# Shaping an antibody interface against a transposase

The binder covers a largely helical surface of a transposase, where aromatic and aliphatic side chains lie among charged and polar ones. All structures and binding effects described here are computed predictions, and none is measured by experiment.

Target sequence: MNEDGFFNLAGAIILQAVKDYRGALKTLKKYPYSIEANKMKSNVERFFRSRWYSELTNIDGKMLIKKLRDEVK

Starting antibody Fv: VH: QVQLVQSGAEVKKPGASVKVSCKASGYNIITSFIQWVRQAPGQGLEWMGEIGPRKGSTEYTENFKDRVTMTRDTSTSTVYMELSSLRSEDTAVYYCARSPPGPRYMGVMDVWGQGTLVTVSS VL: DIQMTQSPSSLSASVGDRVTITCGASENINIYLNWYQQKPGKAPKLLIYGADNLEDGVPSRFSGSGSGTDFTLTISSLQPEDFATYYCQNVYSTPLTFGQGTKVEIK

This is the structural model for those sequences.
Amino acid sequence: MNEDGFFNLAGAIILQAVKDYRGALKTLKKYPYSIEANKMKSNVERFFRSRWYSELTNIDGKMLIKKLRDEVK
Amino acid sequence: QVQLVQSGAEVKKPGASVKVSCKASGYNIITSFIQWVRQAPGQGLEWMGEIGPRKGSTEYTENFKDRVTMTRDTSTSTVYMELSSLRSEDTAVYYCARSPPGPRYMGVMDVWGQGTLVTVSS
Amino acid sequence: DIQMTQSPSSLSASVGDRVTITCGASENINIYLNWYQQKPGKAPKLLIYGADNLEDGVPSRFSGSGSGTDFTLTISSLQPEDFATYYCQNVYSTPLTFGQGTKVEIK
Repeated sequence: MNEDGFFNLAGAIILQAVKDYRGALKTLKKYPYSIEANKMKSNVERFFRSRWYSELTNIDGKMLIKKLRDEVK
Repeated sequence: QVQLVQSGAEVKKPGASVKVSCKASGYNIITSFIQWVRQAPGQGLEWMGEIGPRKGSTEYTENFKDRVTMTRDTSTSTVYMELSSLRSEDTAVYYCARSPPGPRYMGVMDVWGQGTLVTVSS
Repeated sequence: DIQMTQSPSSLSASVGDRVTITCGASENINIYLNWYQQKPGKAPKLLIYGADNLEDGVPSRFSGSGSGTDFTLTISSLQPEDFATYYCQNVYSTPLTFGQGTKVEIK
């Protein structure tokens, strides 16, 4: 896989995580005790804070969490 | 169809080094972490470390950090683990395993190589 | 480092028995625990990830439960092919430590 192909794949993984995180946050606003939405929120936040995420991108994961939380306010 | 195929068994003397290869097929190795786990005869599993997909960053356990080096060759879809200053207690089967990147699969070892026996004897 | 302690170290059971293996973590690992099966001479095989998610292709007689520090693998009706050693694994943080294993013998 060339470098362009890798960036597309890395971008797809991150964008899916962003989509899932937005969905979880929206659900938790209405249903704060949702087991599945809380699990998704935890999984995605752990991922964004991890060395594993930093392998995929140089975008700051902590700043991304803050931005996405602010969207739902 | 996704496979990790490791290099063959090796016999080494104390003080030597060994370099075990782990070749991925059916997927592109730059899309996953590769974990290394060893198992001494009759013993449990011991995590040695990992190498990342894109940047190739590594993390090793304290026990191995001074003796282990993990590298990769993306053109051949192969990861290498080199262990130096071998001792008899390093006799073990060495496994590589894949961890897909993503929030649900961090640390999950879903595909394992067949293992490489390394025997260290005088 | 997070220590993982399995109990029992070994057990013998009959075909059809319900088998329970426990895994304790030295600190809270949330749900970030996997279970593996290893048959003699073979590489480990993933059974369960994230404490309770059954890996595709694993028989439904296997299930996992727990969170925090206490986790359980259950085989609801033991089969002859379930003779193996079972390992839990911390995946909360590195090092990704394993339990010492539980050997299941069928009699």

Numbering runs sequentially along each chain. Binder residues carry the label VH or VL, and unlabelled residues belong to the target. Each mutant is made from and compared with the baseline, the best design so far.

## The VH loops and the helix around E55

For VH G56→V in CDR-H2, predicted affinity is about unchanged. The glycine backbone hydrogen-bonds to E55, which valine only grazes. Elsewhere VL Y32 gains a hydrogen bond to the S42 backbone, perhaps offsetting the loss. The starting design remains the baseline.

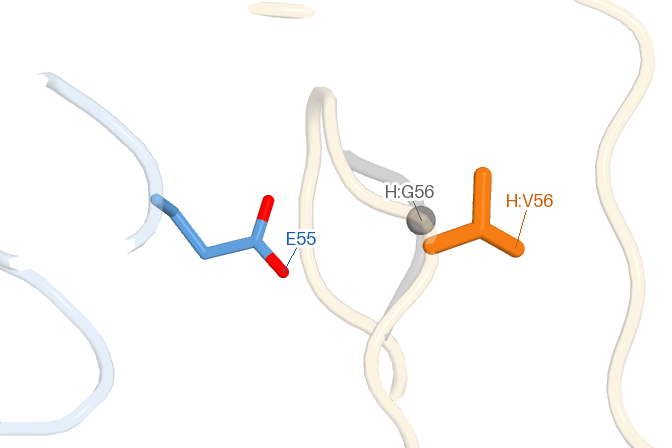
VH G56→V beside E55, with the old side chain gray, the new one orange and the target blue. Dashes in these pictures mark polar contacts in a single prediction; a bond that most other predictions lack is treated as absent in the text.

When it comes to VH K55→R in CDR-H2 with VH M106→I in CDR-H3, predicted binding gets better. Arginine keeps lysine's hydrogen bonds to S54, E55 and N58. Isoleucine gives up methionine's contacts with S50 and W52, but stays against R46 and F47 and adds a backbone hydrogen bond to R46. This mutant alone cannot divide the credit, and both mutations enter the baseline.

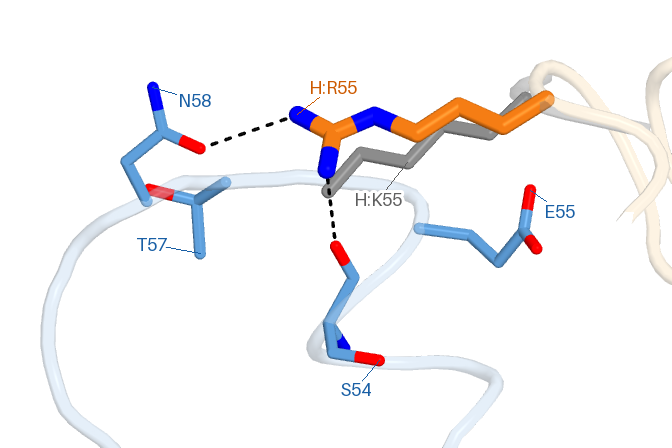
VH K55→R with target residues S54, E55, T57 and N58.

If CDR-H2 undergoes VH R54→P, the complex is expected to form less readily. Arginine makes a salt bridge with E3 and lies against F6 and F7. Proline, short and uncharged, retains only F6, which plausibly explains the decline. Arginine stays.

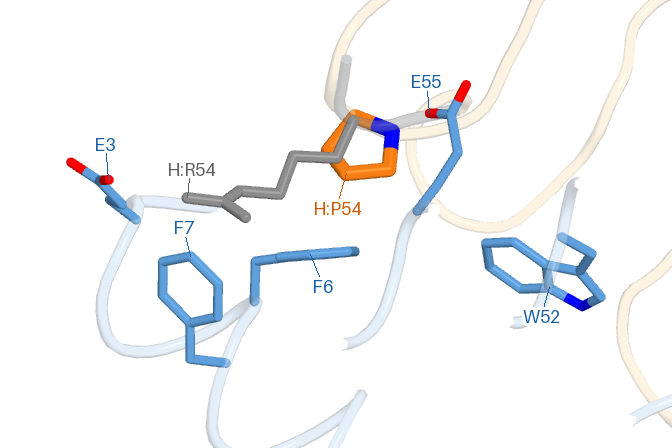
VH R54→P with target residues E3, F6, F7, W52 and E55.

With VH F33→Y in CDR-H1 and VL N30→I in CDR-L1 introduced, predicted affinity falls. Tyrosine stays against W52 and hydrogen-bonds to its backbone, but loses phenylalanine's contact with R51. Isoleucine cannot reproduce asparagine's hydrogen bond to S42, and VH R55 loses its backbone bond to E55. Either mutation could be responsible, and neither is kept.

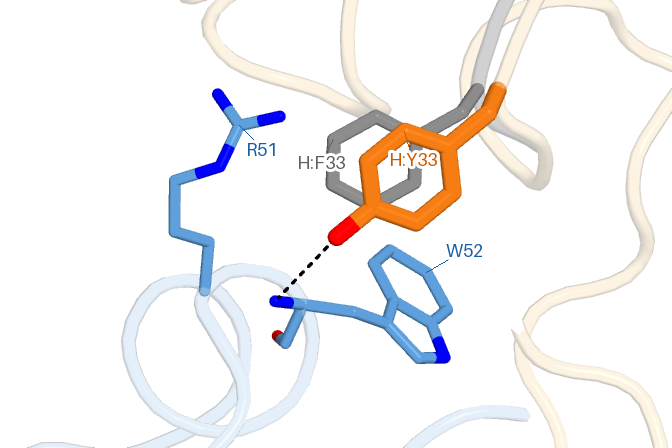
VH F33→Y beside target residues R51 and W52.

## CDR-H3 and the surface around R51

VH G102→L in CDR-H3 leaves predicted affinity much as it is. Glycine lightly brushes I13, F47 and W52, whereas leucine settles against I13. Other VH residues gain contacts with W52 and E55, while VL Y32 loses its bond to the S42 backbone. The added packing brings no clear benefit, so the baseline stands.

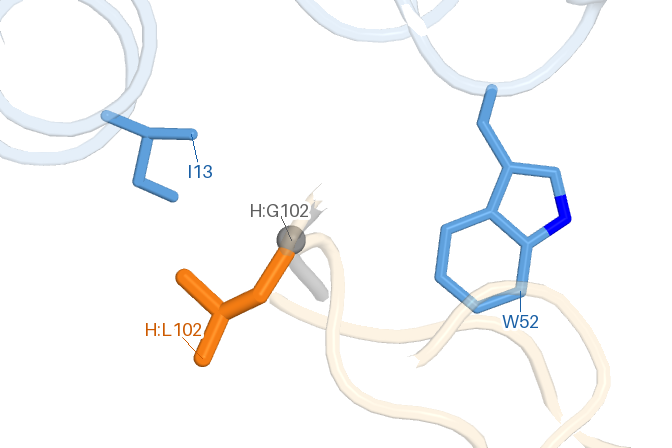
VH G102→L with target residues I13 and W52.

In the case of VH E50→W in CDR-H2 with VH G102→V, modelled binding gets worse. Bulky, neutral tryptophan forfeits glutamate's salt bridge with R51, and valine finds no stable contact. VH F33 also loses touch with R51. The missing charge pair is a likely cause, although valine may contribute, and both mutations are dropped.

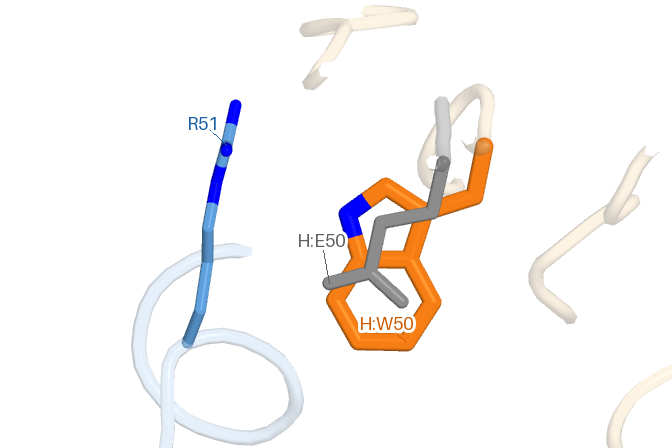
VH E50→W beside target residue R51.

## CDR-L1 and the helix around K39

If the binder acquires VL I31→F, its complex is predicted to form more readily. Isoleucine contacts only K39, while phenylalanine extends across K39, S42 and N43. The broad ring probably covers more of this helix, whose polar residues also offer carbon atoms for packing. The mutation joins the baseline.

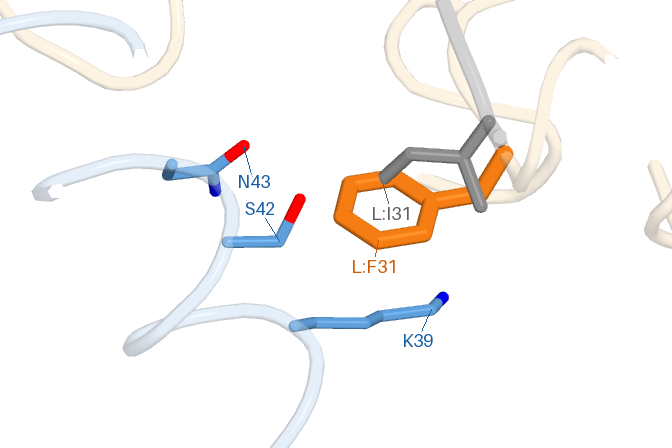
VL I31→F with target residues K39, S42 and N43.

## The tip of CDR-H2

With VH R54→P introduced into this new baseline, computed affinity falls again. Proline touches F6, E55 and L56, but lacks arginine's F7 contact and backbone hydrogen bond to E55. Its neighbors VH P53 and VH R55 also lose their hold on E55, suggesting that the constrained backbone disturbs the loop. The mutation is discarded.

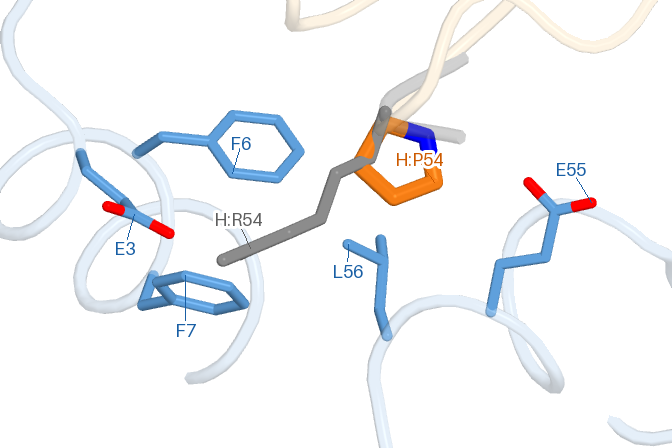
VH R54→P with target residues E3, F6, F7, E55 and L56.

The reversion VH R55→K leaves predicted affinity about level. Both residues rest against E55 and bond to it through their backbone, and lysine adds a bond to the S54 backbone. Arginine is retained, but the tie suggests that VH M106→I supplies the gain in the earlier double mutant.

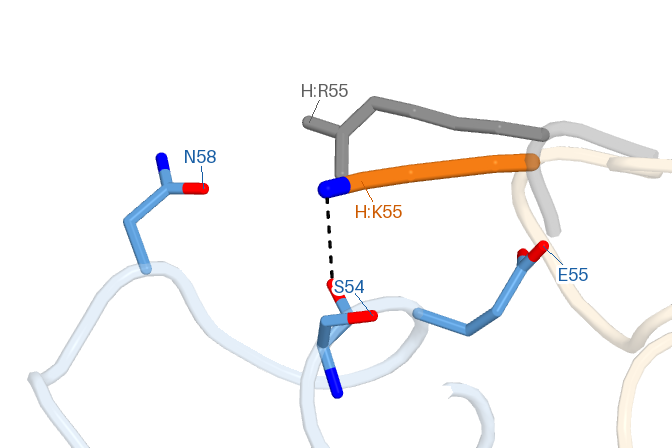
VH R55→K with target residues S54, E55 and N58.

As for VH R55→I, predicted binding stays about where it is. Isoleucine preserves both the packing against E55 and the backbone hydrogen bond to it. Neither interaction requires a positive side chain, which may explain the tolerance. The baseline is unchanged.

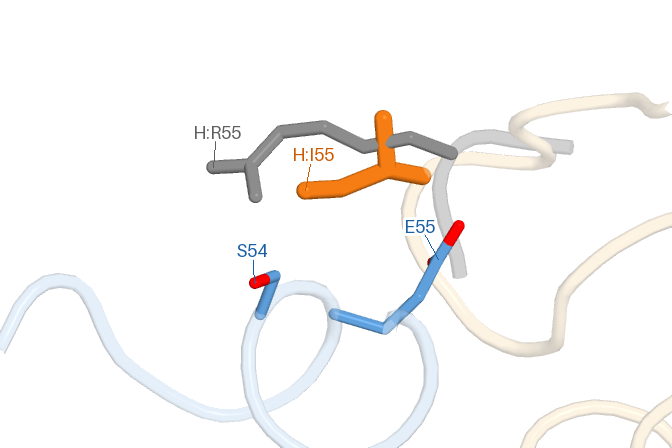
VH R55→I beside target residues S54 and E55.

If the binder undergoes VH R54→K, the complex is expected to form about as readily. Lysine keeps F6 and makes a salt bridge with E3, while giving up F7 and the backbone bond to E55. A long, flexible cation appears to serve where proline does not. Arginine remains in the baseline.

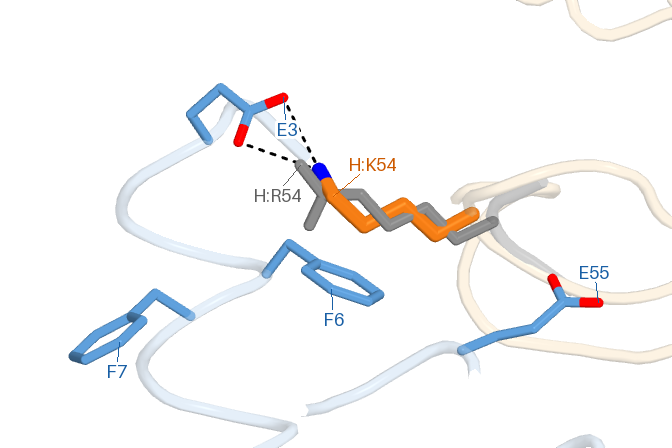
VH R54→K with target residues E3, F6, F7 and E55.

## The center, from R46 to W52

With VH G102→N and VH I106→L introduced into CDR-H3, predicted affinity drops. Asparagine has no lasting contact where glycine skims I13 and F47. Leucine touches R46, F47 and W52 but lacks isoleucine's backbone hydrogen bond to R46. VL Y92 also loses its bond to R46, and VH P101 leaves I13. Either mutation might unsettle the loop, and neither is carried forward.

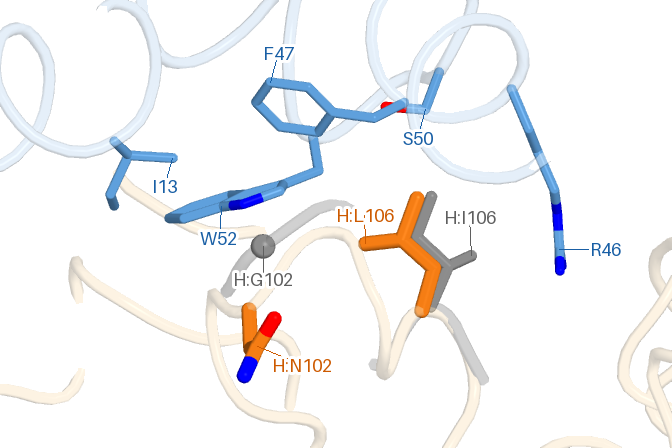
VH I106→L and VH G102→N with target residues I13, R46, F47, S50 and W52.

VH E50→I weakens predicted affinity. Isoleucine trades the salt bridge with R51 for contact with W52, and VH I106 loses its backbone bond to R46. This single mutation supports the inference from the tryptophan mutant that R51 prefers a negatively charged partner. Glutamate stays.

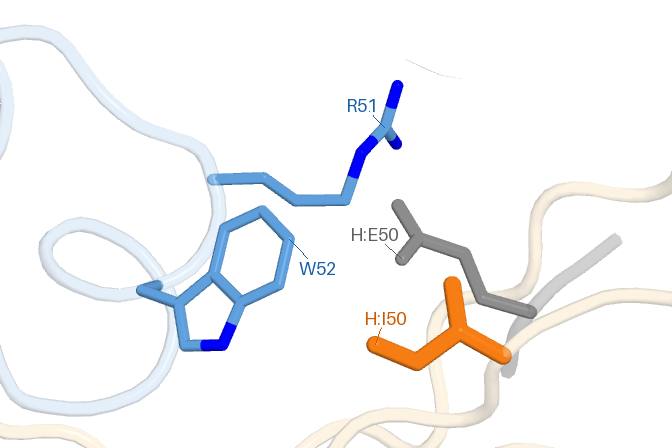
VH E50→I beside target residues R51 and W52.

When it comes to VH P53→L in CDR-H2, modelled binding gets better. Leucine's own contacts do not explain this, since proline lies against W52 and E55 while leucine scarcely reaches E55. Elsewhere, VH T31 gains I13 and L56 and VH F33 gains E55, although VH R54 loses F7 and VH P101 loses W52. The change may let neighboring CDR-H1 seat more closely. This mutant becomes the baseline.

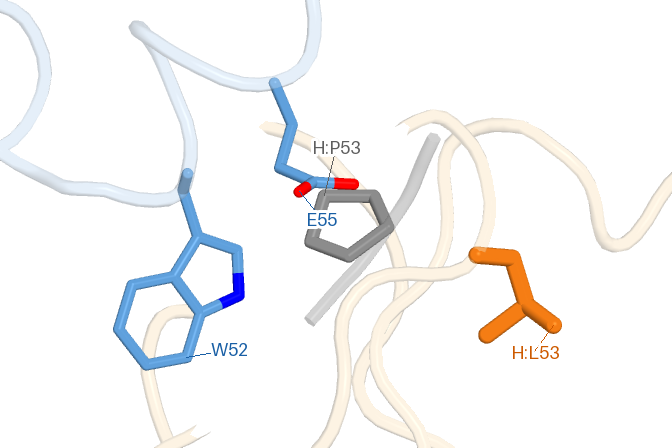
VH P53→L beside target residues W52 and E55.

If CDR-H3 takes VH I106→E, the complex is predicted to form less readily. Glutamate keeps the backbone bond to R46 and the contacts with R46 and W52, and even adds a salt bridge with R46, but it loses F47. The cost of placing a carboxylate among aromatic rings probably outweighs the new charge pair. Isoleucine is retained.

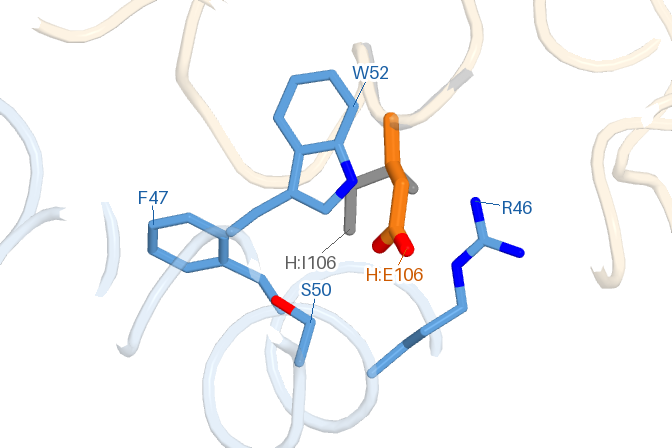
VH I106→E with target residues R46, F47, S50 and W52.

## The contacts with K39 and R51

With VH F33→L and VL F31→Y introduced, predicted affinity falls sharply. Leucine keeps R51 and W52 but no longer reaches E55, and nearby VH I30 and VH T31 lose M1 and I13, respectively. Tyrosine gains a hydrogen bond to the K39 backbone but loses contact with S42. Poorer packing at either site could be responsible, and both phenylalanines stay.

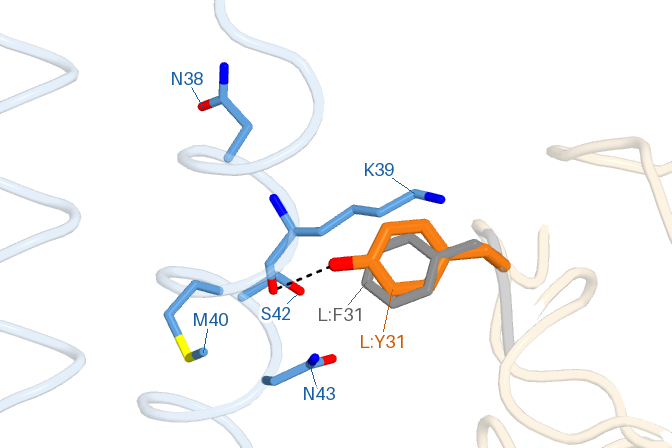
VL F31→Y with target residues N38, K39, M40, S42 and N43.

Together, VH T58→A in CDR-H2 and VL D52→S in CDR-L2 leave predicted affinity about the same. Alanine, like threonine, only brushes R51. Serine gives up aspartate's salt bridge with K39, while VH S57 gains a backbone bond to R51. The bridge may be worth little, or the new bond may compensate. Neither mutation is adopted.

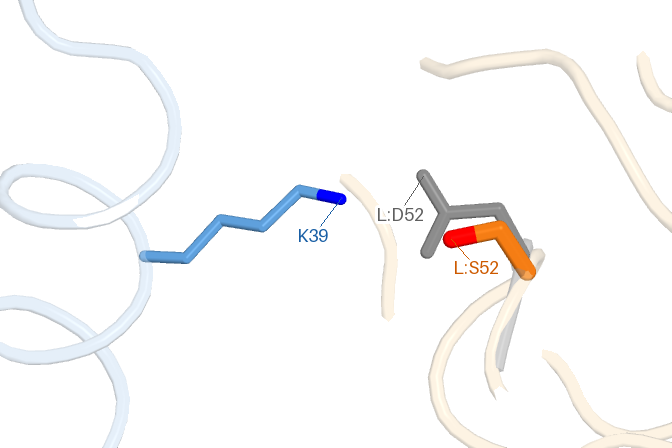
VL D52→S beside target residue K39.

## The whole interface

The best design carries VH P53→L, VH K55→R, VH M106→I and VL I31→F. It is predicted to bind far better than the starting Fv, with moderate confidence in the modelled interface.

Final design: VH: QVQLVQSGAEVKKPGASVKVSCKASGYNIITSFIQWVRQAPGQGLEWMGEIGLRRGSTEYTENFKDRVTMTRDTSTSTVYMELSSLRSEDTAVYYCARSPPGPRYIGVMDVWGQGTLVTVSS VL: DIQMTQSPSSLSASVGDRVTITCGASENINFYLNWYQQKPGKAPKLLIYGADNLEDGVPSRFSGSGSGTDFTLTISSLQPEDFATYYCQNVYSTPLTFGQGTKVEIK

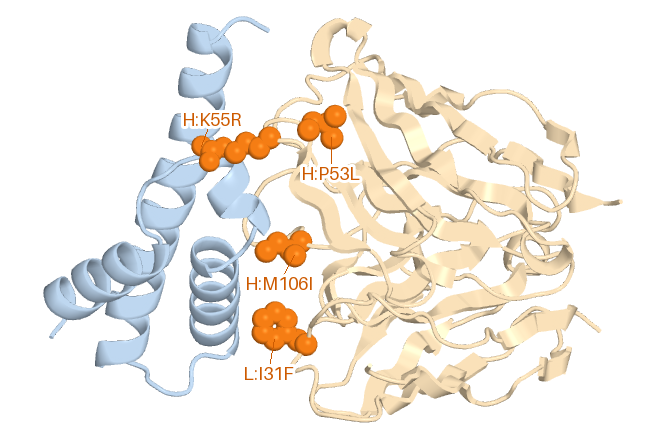
The final complex, with the target pale blue, the binder pale orange and side chains that differ from the start as orange spheres.

The predictions favor a binder that pairs R51 with an acid at VH 50 and meets R46, F47 and W52 with a hydrophobic residue at VH 106, preferably isoleucine. They favor phenylalanine at VL 31 across K39, S42 and N43, a long cation at VH 54 near E3 and F6, and leucine over proline at VH 53. Phenylalanine also looks the safest choice at VH 33, against R51, W52 and E55, though that evidence comes only from double mutants.

VH 55 accepts arginine, lysine or isoleucine, VH 56 accepts valine, and VH 102 accepts leucine, with little predicted effect. The changes to avoid are proline at VH 54, hydrophobic replacements at VH 50 and glutamate at VH 106. On this surface, the predictions suggest caution about giving up established packing for a new polar bond.